Reading the interface of a minibinder against an OspC family effector

The target, a T3SS effector of the OspC family from Enterobacteriaceae, has this sequence: DKKIACHALIFSIAHAKDDIAFYILSKFNFSKEDIVEMDKMGKNMYYDMYDIEYLLSRKNASHKILEYFINQKLVDVNNKFKKVNRGETMLDNAVKYNNIEMIELLLKYGAASKKIE

The starting binder is a helical protein of 94 residues: MSYEELRRKMRELIKEFVESGSDDFSELKEKVMALKDRIVEESGGDLIAFLEMIKEAVDEEELSDDQKEIVLEFLDEVSGQMADEILEMFLRKL

Predicted complex (target, then binder):
């Protein structure tokens, strides 16, 4: 049951289906460990190839879903990707796609800018 | 066309696209979507089996980072056409 909910959640994140994503999140209590283990079920083509942080910050991603994940401690704003674009961060994605709302959101929650270095 | 023949056809389509080095998946999408109804029928109505067959074919390929982004766009296009249907199926099971 929770495994099915995890698949539905990742699909809704991938396609920015905010209403469905928040419905699932309201019905199930997801831990960070739950998110990490989703790819082992073998039916989620996204999670196997792409970090959840990548999916949350790519071109058409929902900043509302991302903010929820940050607030619930399901992702760390400064985690580096381990799969596609390895070593980059969600802020790098937001900048790459010129997504101003997402850039502002990530900076609000303490994402590190390489310019500050 | 049997389920195994469909799987082999899918692998061939994905392999040919990857080997072409193209960033234009419009023809691939048409050919893959043409297999959808048969794959779903042969799996007992399982919409996920269609996506799994695509994933299996993709997993056999060695993709550069640029190719992974192209494949993501392709997967989004295919699954996006089905996303509401797939999510409705999942939600009924919850």
């Amino acid at each position: 049951d929770k495994k099915i909910a995890c698949h539905a959640l990742i699909f809704s994140i991938a396609h920015a289906k905010d209403d469905i994503a928040f419905y699932i999140l309201s019905k199930f209590n997801f831990s960070k460990e739950d998110i990490v283990e989703m790819d082992k079920m073998g039916k989620n083509m996204y999670y196997d190839m792409y970090d959840i942080e990548y999916l949350l910050s790519r071109k058409n991603a929902s900043h509302k879903i991302l903010e929820y994940f940050i607030n619930q401690k399901l992702v760390d704003v400064n985690n580096k990707f381990k799969k596609v674009n390895r070593g980059e961060t969600m802020l790098d994605n937001a900048v790459k796609y010129n997504n101003i709302e997402m850039i502002e959101l990530l900076l609000k929650y303490g994402a590190a800018s390489k310019k500050i270095e | 066309m049997s389920y195994e023949e469909l799987r082999r056809k899918m692998r061939e389509l994905i392999k040919e696209f990857v080997e072409s080095g193209s960033d234009d998946f419009s023809e691939l999408k048409e050919k893959v979507m043409a297999l959808k109804d048969r794959i779903v029928e042969e799996s007992g109505g399982d919409l996920i089996a269609f996506l799994e067959m695509i994933k299996e074919a993709v997993d056999e390929e060695e993709l550069s980072d640029d190719q992974k982004e192209i494949v993501l766009e392709f997967l989004d296009e295919v699954s996006g056409q089905m996303a509401d249907e797939i999510l409705e199926m999942f939600l009924r099971k919850l």

The site spans the target's early helices, including Ile4, Phe11, His15 and Ile20, and a neighbouring surface around Met45, Tyr46, Tyr50 and Arg58. The binder lays its fourth helix across this site, with its third helix alongside, near target Met45 and Asp48. All structures and outcomes here come from computation, and no affinity has been measured.

Each candidate is made from the best design so far, called the parent, and compared with it. Mutations are always in the binder, and the residues they touch are the target's.

The first candidate carries L51W and G80S. Binder Leu51 rests against Phe11 and Met45, while Gly80 grazes His15. Swap these in and the design ends up a weaker predicted binder. Trp51 keeps Phe11 but loses Met45, and Ser80 adds no real contact. Either enlargement may fit poorly, and both are dropped.

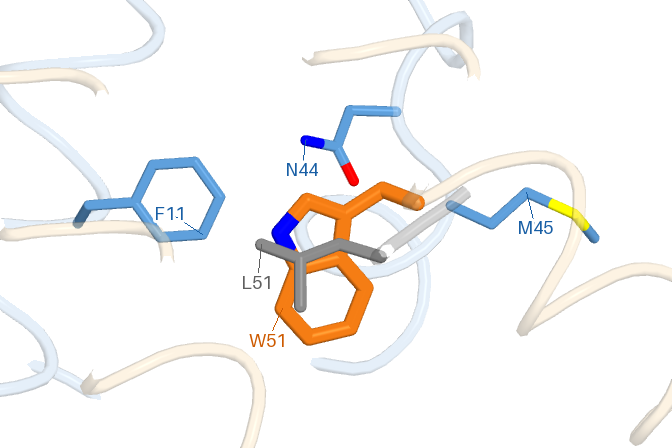
L51W near target Phe11, Asn44 and Met45, with the old side chain in gray, the new one in orange and target residues in blue. Throughout, dashed lines are the polar contacts of just the one model drawn; only those that persist from model to model count as bonds in the text.

Next come L72E and I86K. Binder Leu72 lies against Tyr50, and Ile86 against Phe11. Compared with the parent, this candidate shows a large loss of predicted affinity. No reliable bound arrangement emerges, so its contacts cannot be read. Placing charges against aromatic rings probably costs hydration that the interface cannot repay.

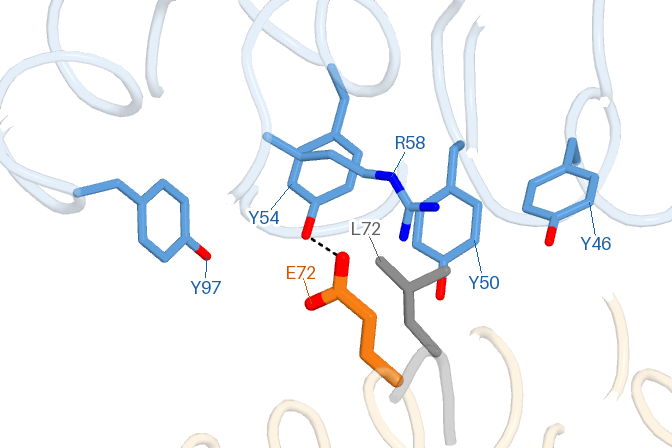
L72E with target Tyr46, Tyr50, Tyr54, Arg58 and Tyr97.

L72I and I86L exchange isomers at those same positions facing Tyr50 and Phe11. Here the pair lowers predicted binding. Both contacts survive and Ile72 also reaches Met49, though binder Leu87 loses Ser12. The contacts offer little explanation, but the side chain's branching may matter as well as its hydrophobicity. The parent stays.

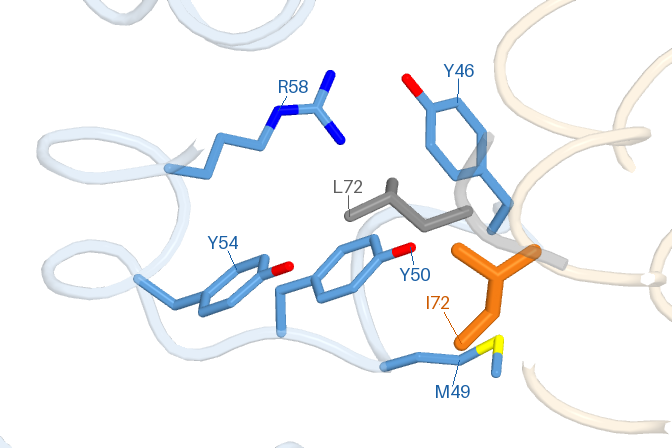
L72I with target Met49, Tyr50 and Tyr54.

K55R is paired with F90Y. Binder Lys55 touches Met45 and forms a salt bridge with Asp48, while Phe90 sits against Ile4, His7 and Ala8. With these swaps the design ends up a stronger predicted binder and becomes the parent. Arg55 keeps the salt bridge and trades Met45 for Met49, and Tyr90 keeps the same neighbours. Both preserve the original chemistry while adding hydrogen-bonding capacity, but neither can be credited alone.

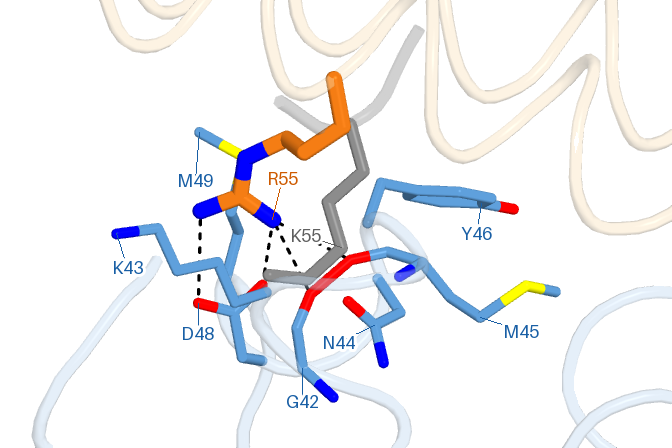
K55R with target Met45, Asp48 and Met49.

R38E and E73D alter binder residues in the second and fourth helices that make no lasting contact with the target. Relative to the parent, the candidate shows a loss of predicted affinity and is set aside. Neither new residue engages the target, so contacts do not explain the result.

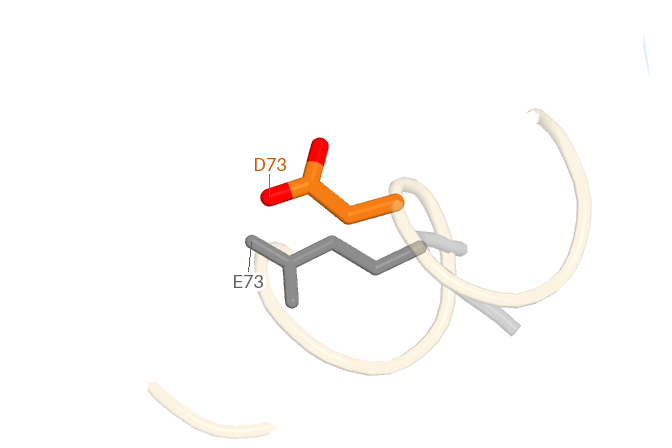
E73D, with no target residue close enough to be drawn.

S79W comes with K93E. Binder Ser79 nestles against Phe11 and Tyr46 and hydrogen-bonds to His15 and Tyr46, while Lys93 leans on Ile4. Here the mutations lower modelled binding. Glu93 still touches Ile4. Trp79 lies against Phe11, Tyr46 and Tyr47 but loses the hydrogen bonds, suggesting that extra bulk is a poor trade for a well-placed hydroxyl.

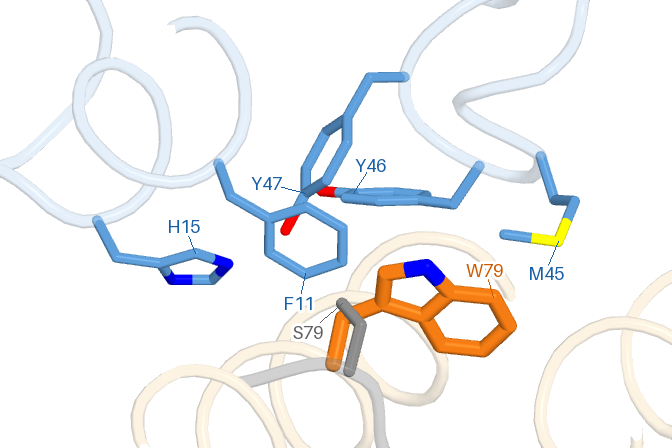
S79W with target Phe11, His15, Tyr46 and Tyr47.

The next candidate has E52W and L94N. Binder Glu52 touches Asn44, and the terminal Leu94 covers Ile4, Ala5 and Phe28. Make these swaps and the binder is expected to be weaker. Trp52 still meets Asn44, whereas Asn94 only brushes its surroundings. A polar amide probably covers this hydrophobic patch poorly. Neither mutation is kept.

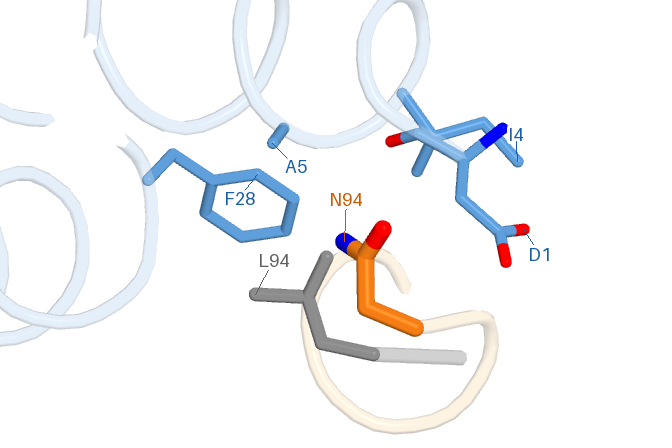
L94N with target Asp1, Ile4, Ala5 and Phe28.

I48A and L91T shrink binder Ile48, which touches Met45, and Leu91, which lies against Ile20, Tyr23 and Ile24. Against the parent, the candidate shows a large drop in predicted affinity. Ala48 leaves the interface and Thr91 only skims Ala8 and Ile20. Binder Ile54 picks up Met45, but Arg55 loses its salt bridge. Lost hydrophobic burial around position 91 is a plausible contributor.

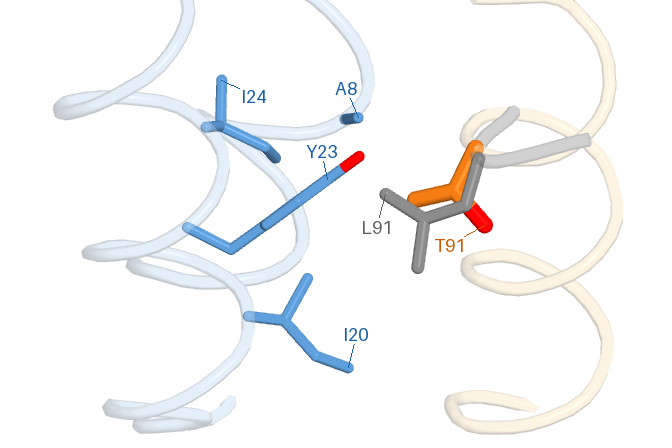
L91T with target Ala8, Ile20, Tyr23 and Ile24.

Now consider D76F with A83V. Binder Asp76 hydrogen-bonds to Tyr46 and forms a salt bridge with Arg58, while Ala83 touches His15. Here the mutations raise predicted binding, giving a new parent. Phe76 settles among Ala14, Tyr46, Tyr54, Leu55 and Arg58, and Val83 stays on His15. Binder Arg55 trades its Asp48 salt bridge for Tyr47, Glu69 reaches Val84, and Leu72 loses Tyr50. Filling a largely nonpolar pocket may be worth more than the original salt bridge, although Val83 could share the credit.

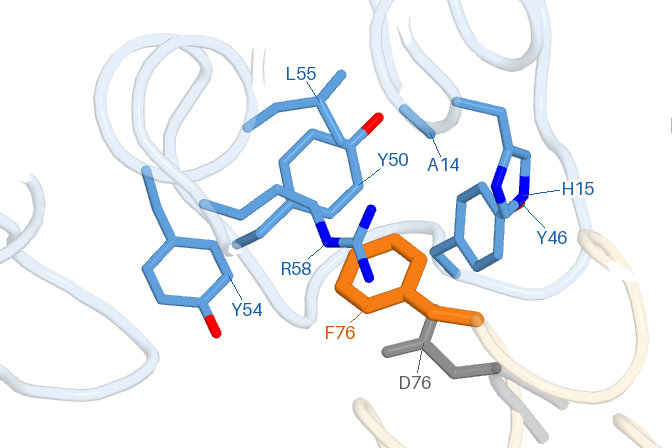
D76F with target Ala14, Tyr46, Tyr54, Leu55 and Arg58.

G80N is combined with Y90F. The backbone of binder Gly80 now hydrogen-bonds to His15, and Tyr90 contacts Ile4, His7, Ala8 and Phe11. These swaps leave a much weaker predicted binder. Phe90 keeps the same neighbours and Asn80 bonds to His15, but despite new contacts elsewhere, binder Phe76 loses Tyr54 and Ser79 loses Phe11. As with serine earlier, a side chain at 80 may disturb the helix's close approach, though the missing tyrosine hydroxyl could also matter.

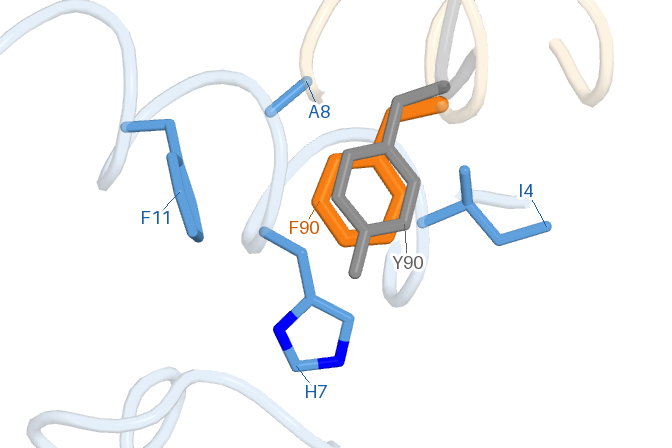
Y90F with target Ile4, His7, Ala8 and Phe11.

K68N and F76I change binder Lys68, which grazes Met49 and Val84, and Phe76, in its pocket beside Arg58. Compared with the parent, the candidate shows essentially no change in predicted affinity, so the parent stays. Asn68 remains peripheral and Ile76 touches only Tyr46 and Arg58. Binder Gly80 loses its hydrogen bond, while Glu69 gains bonds to Tyr54 and Tyr97. Those may compensate, or the pocket may simply accept another hydrophobic residue.

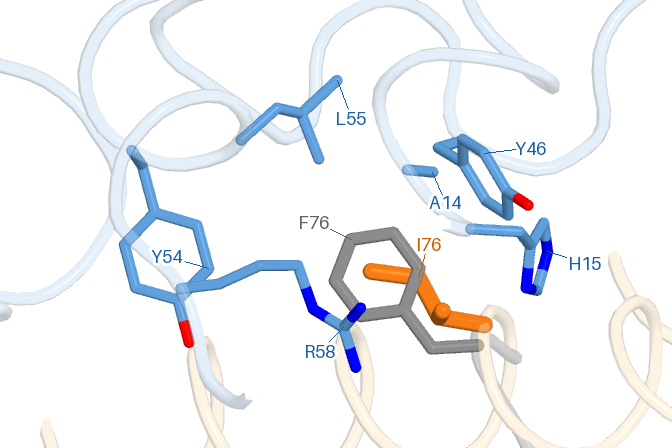
F76I with target Tyr46, Tyr54, Leu55 and Arg58.

L75M arrives with V83I. Binder Leu75 contacts Met45, Tyr46 and Met49, and Val83 contacts His15. Here the pair raises computed binding, and both mutations are carried forward. Met75 keeps Tyr46 and Met49, while Ile83 extends to Phe11 and Lys17. Binder Glu69 gains hydrogen bonds to Tyr54 and Tyr97, though Arg55 loses Tyr47 and Phe76 loses Tyr54. Fuller packing at 83 is a plausible explanation, but it is not tested alone.

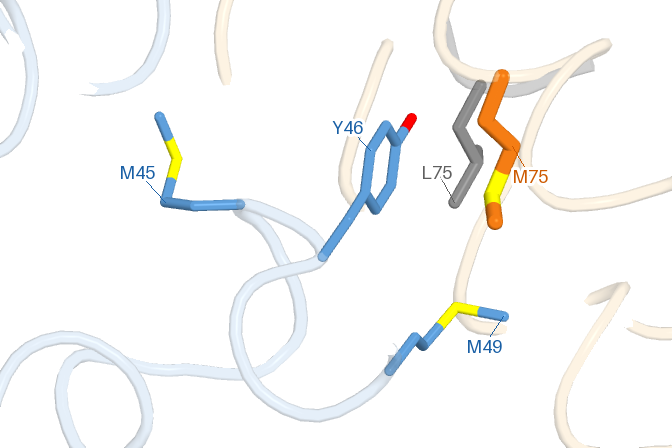
L75M with target Met45, Tyr46 and Met49.

L51V and E69V come next. Binder Leu51 touches Phe11 and bonds through its backbone to Tyr46. Glu69 lies by Val84, hydrogen-bonds to Tyr54, Asn85 and Tyr97, and forms a salt bridge with Lys96. Swap in both valines and the design is predicted to bind much like the parent, which is retained. Val51 moves to Met45 and Val69 only brushes Val84 and Asn85. Binder Ile54 and Val78 also pick up Met45. The polar network looks dispensable, perhaps because water competes for it or new packing compensates.

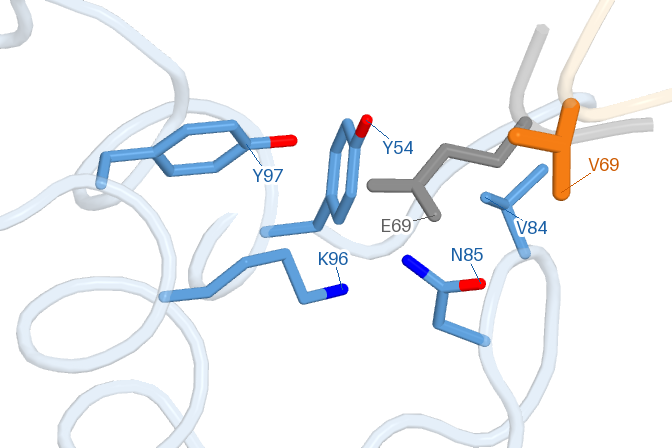
E69V with target Tyr54, Val84, Asn85, Lys96 and Tyr97.

E52R is paired with S79F. Binder Glu52 hydrogen-bonds to Asn44, while Ser79 touches Phe11 and bonds to His15. Relative to the parent, this candidate shows a steep loss of predicted affinity. Arg52 disengages, and Phe79 meets Phe11, Met45 and Tyr46 without bonding to His15. Binder Leu51 and Glu69 also lose contacts. As with tryptophan, a ring at 79 may crowd the interface.

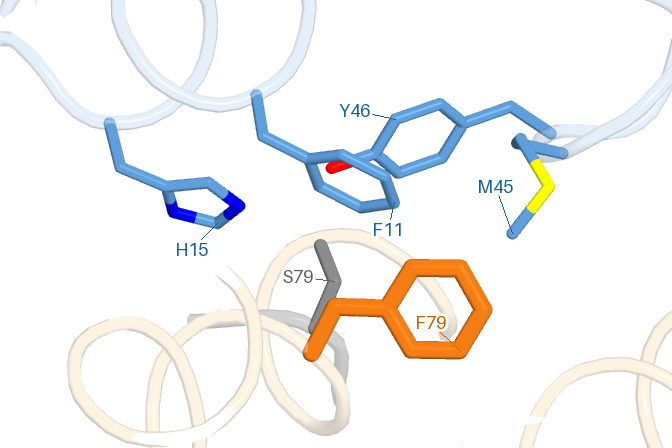
S79F with target Phe11, His15, Met45 and Tyr46.

I48S and S79T replace binder Ile48, now only grazing Asn44, and the same serine beside Phe11 and His15. Here the mutations keep predicted binding steady, and the parent stands. Ser48 makes no lasting contact. Thr79 touches Phe11, Met45 and Tyr46 and hydrogen-bonds to His15 and Tyr46, which supports a preference for a small hydroxyl side chain. The apparent tolerance at 48 also points toward L91T as the costlier half of that earlier pair.

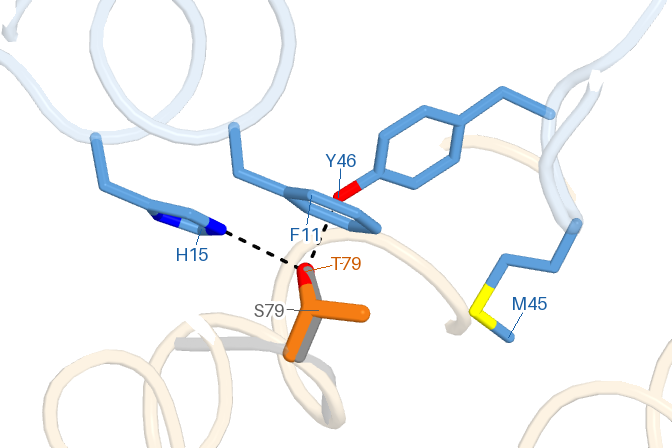
S79T with target Phe11, His15, Met45 and Tyr46.

E69R and F76K alter binder Glu69, with its network around Lys96, and Phe76, now against Ala14, Tyr50, Leu55 and Arg58. With these swaps the design ends up a far weaker predicted binder. Arg69 retains only Val84, and Lys76 puts its positive charge beside Arg58. Since valine at 69 and isoleucine at 76 were tolerated, charge repulsion and poor burial are likelier causes than lost contacts alone.

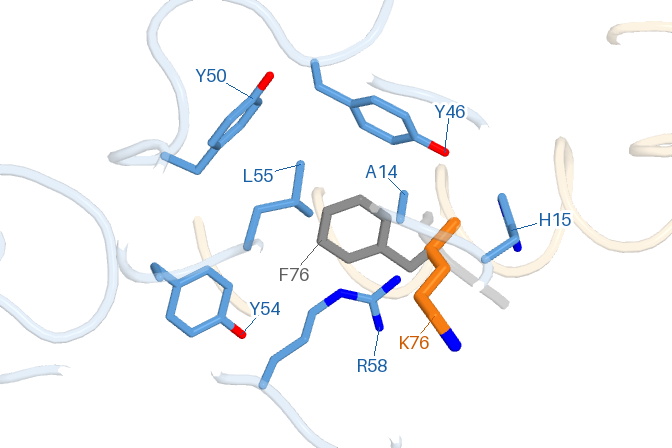
F76K with target Ala14, Tyr50, Leu55 and Arg58.

I86V and L94A trim binder Ile86, on Phe11, and Leu94, on Ile4, Ala5 and Phe28. Compared with the parent, the candidate shows a large loss of modelled affinity. Val86 still meets Phe11, but Ala94 reaches only Ile4, and binder Leu91 shifts from Ile20 to Ile24. The smaller side chains probably leave this end of the interface underfilled.

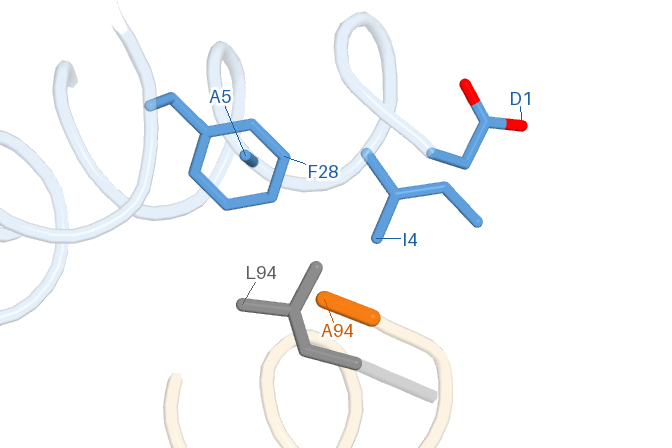
L94A with target Asp1, Ile4, Ala5 and Phe28.

E69D and L94Q revisit binder Glu69, beside Tyr54 and Lys96, and Leu94, on its hydrophobic patch. Here the pair lowers predicted binding and is dropped. Asp69 keeps Val84 and the salt bridge but loses the hydrogen bonds. Gln94 only grazes Asp1 and Ile4, and binder Leu91 again loses Ile20. Given the tolerance for valine at 69, losing the terminal leucine seems the likelier cause.

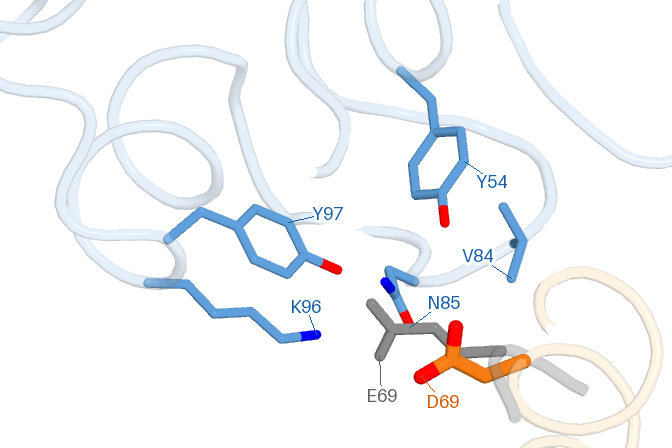
E69D with target Tyr54, Val84, Asn85, Lys96 and Tyr97.

The best design overall carries K55R, L75M, D76F, A83I and F90Y. It is predicted to bind far better than the start, with a confidently modelled interface: MSYEELRRKMRELIKEFVESGSDDFSELKEKVMALKDRIVEESGGDLIAFLEMIREAVDEEELSDDQKEIVLEFMFEVSGQMIDEILEMYLRKL

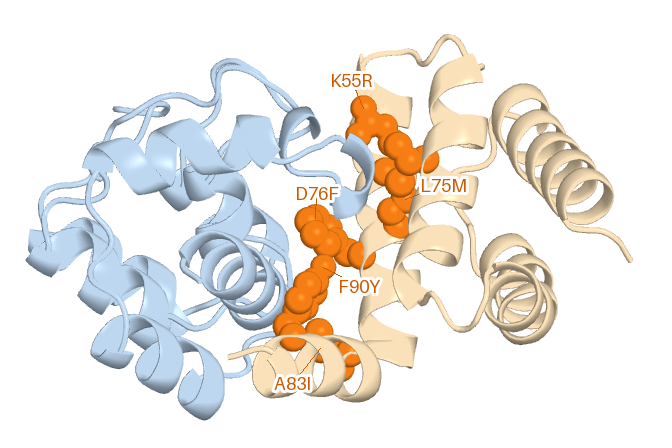
The final complex, with the target in pale blue, the binder in pale orange and side chains that differ from the start as orange spheres.

What does this target want? Because mutations came in pairs, preferences at single positions remain inferences. The predictions favor a hydrophobic face along the binder's fourth helix: Leu72 near target Tyr50, Met75 against Tyr46 and Met49, and phenylalanine or perhaps isoleucine at 76 beside Arg58. Binder Ile83 and Ile86 cover target Phe11, Tyr90 lies along Ile4 and His7, Leu87 and Leu91 meet Ile20, and Leu94 caps Ile4, Ala5 and Phe28.

Near target His15, the predictions favor small binder residues, with serine or threonine at 79 and glycine at 80. Binder Arg55 suits target Asp48, while positions 48, 68 and 69 appear more forgiving. The predictions argue against charges at binder positions 72 and 86, positive charge facing target Arg58 or Lys96, aromatic rings at 79, and smaller or polar replacements for the leucines at 91 and 94.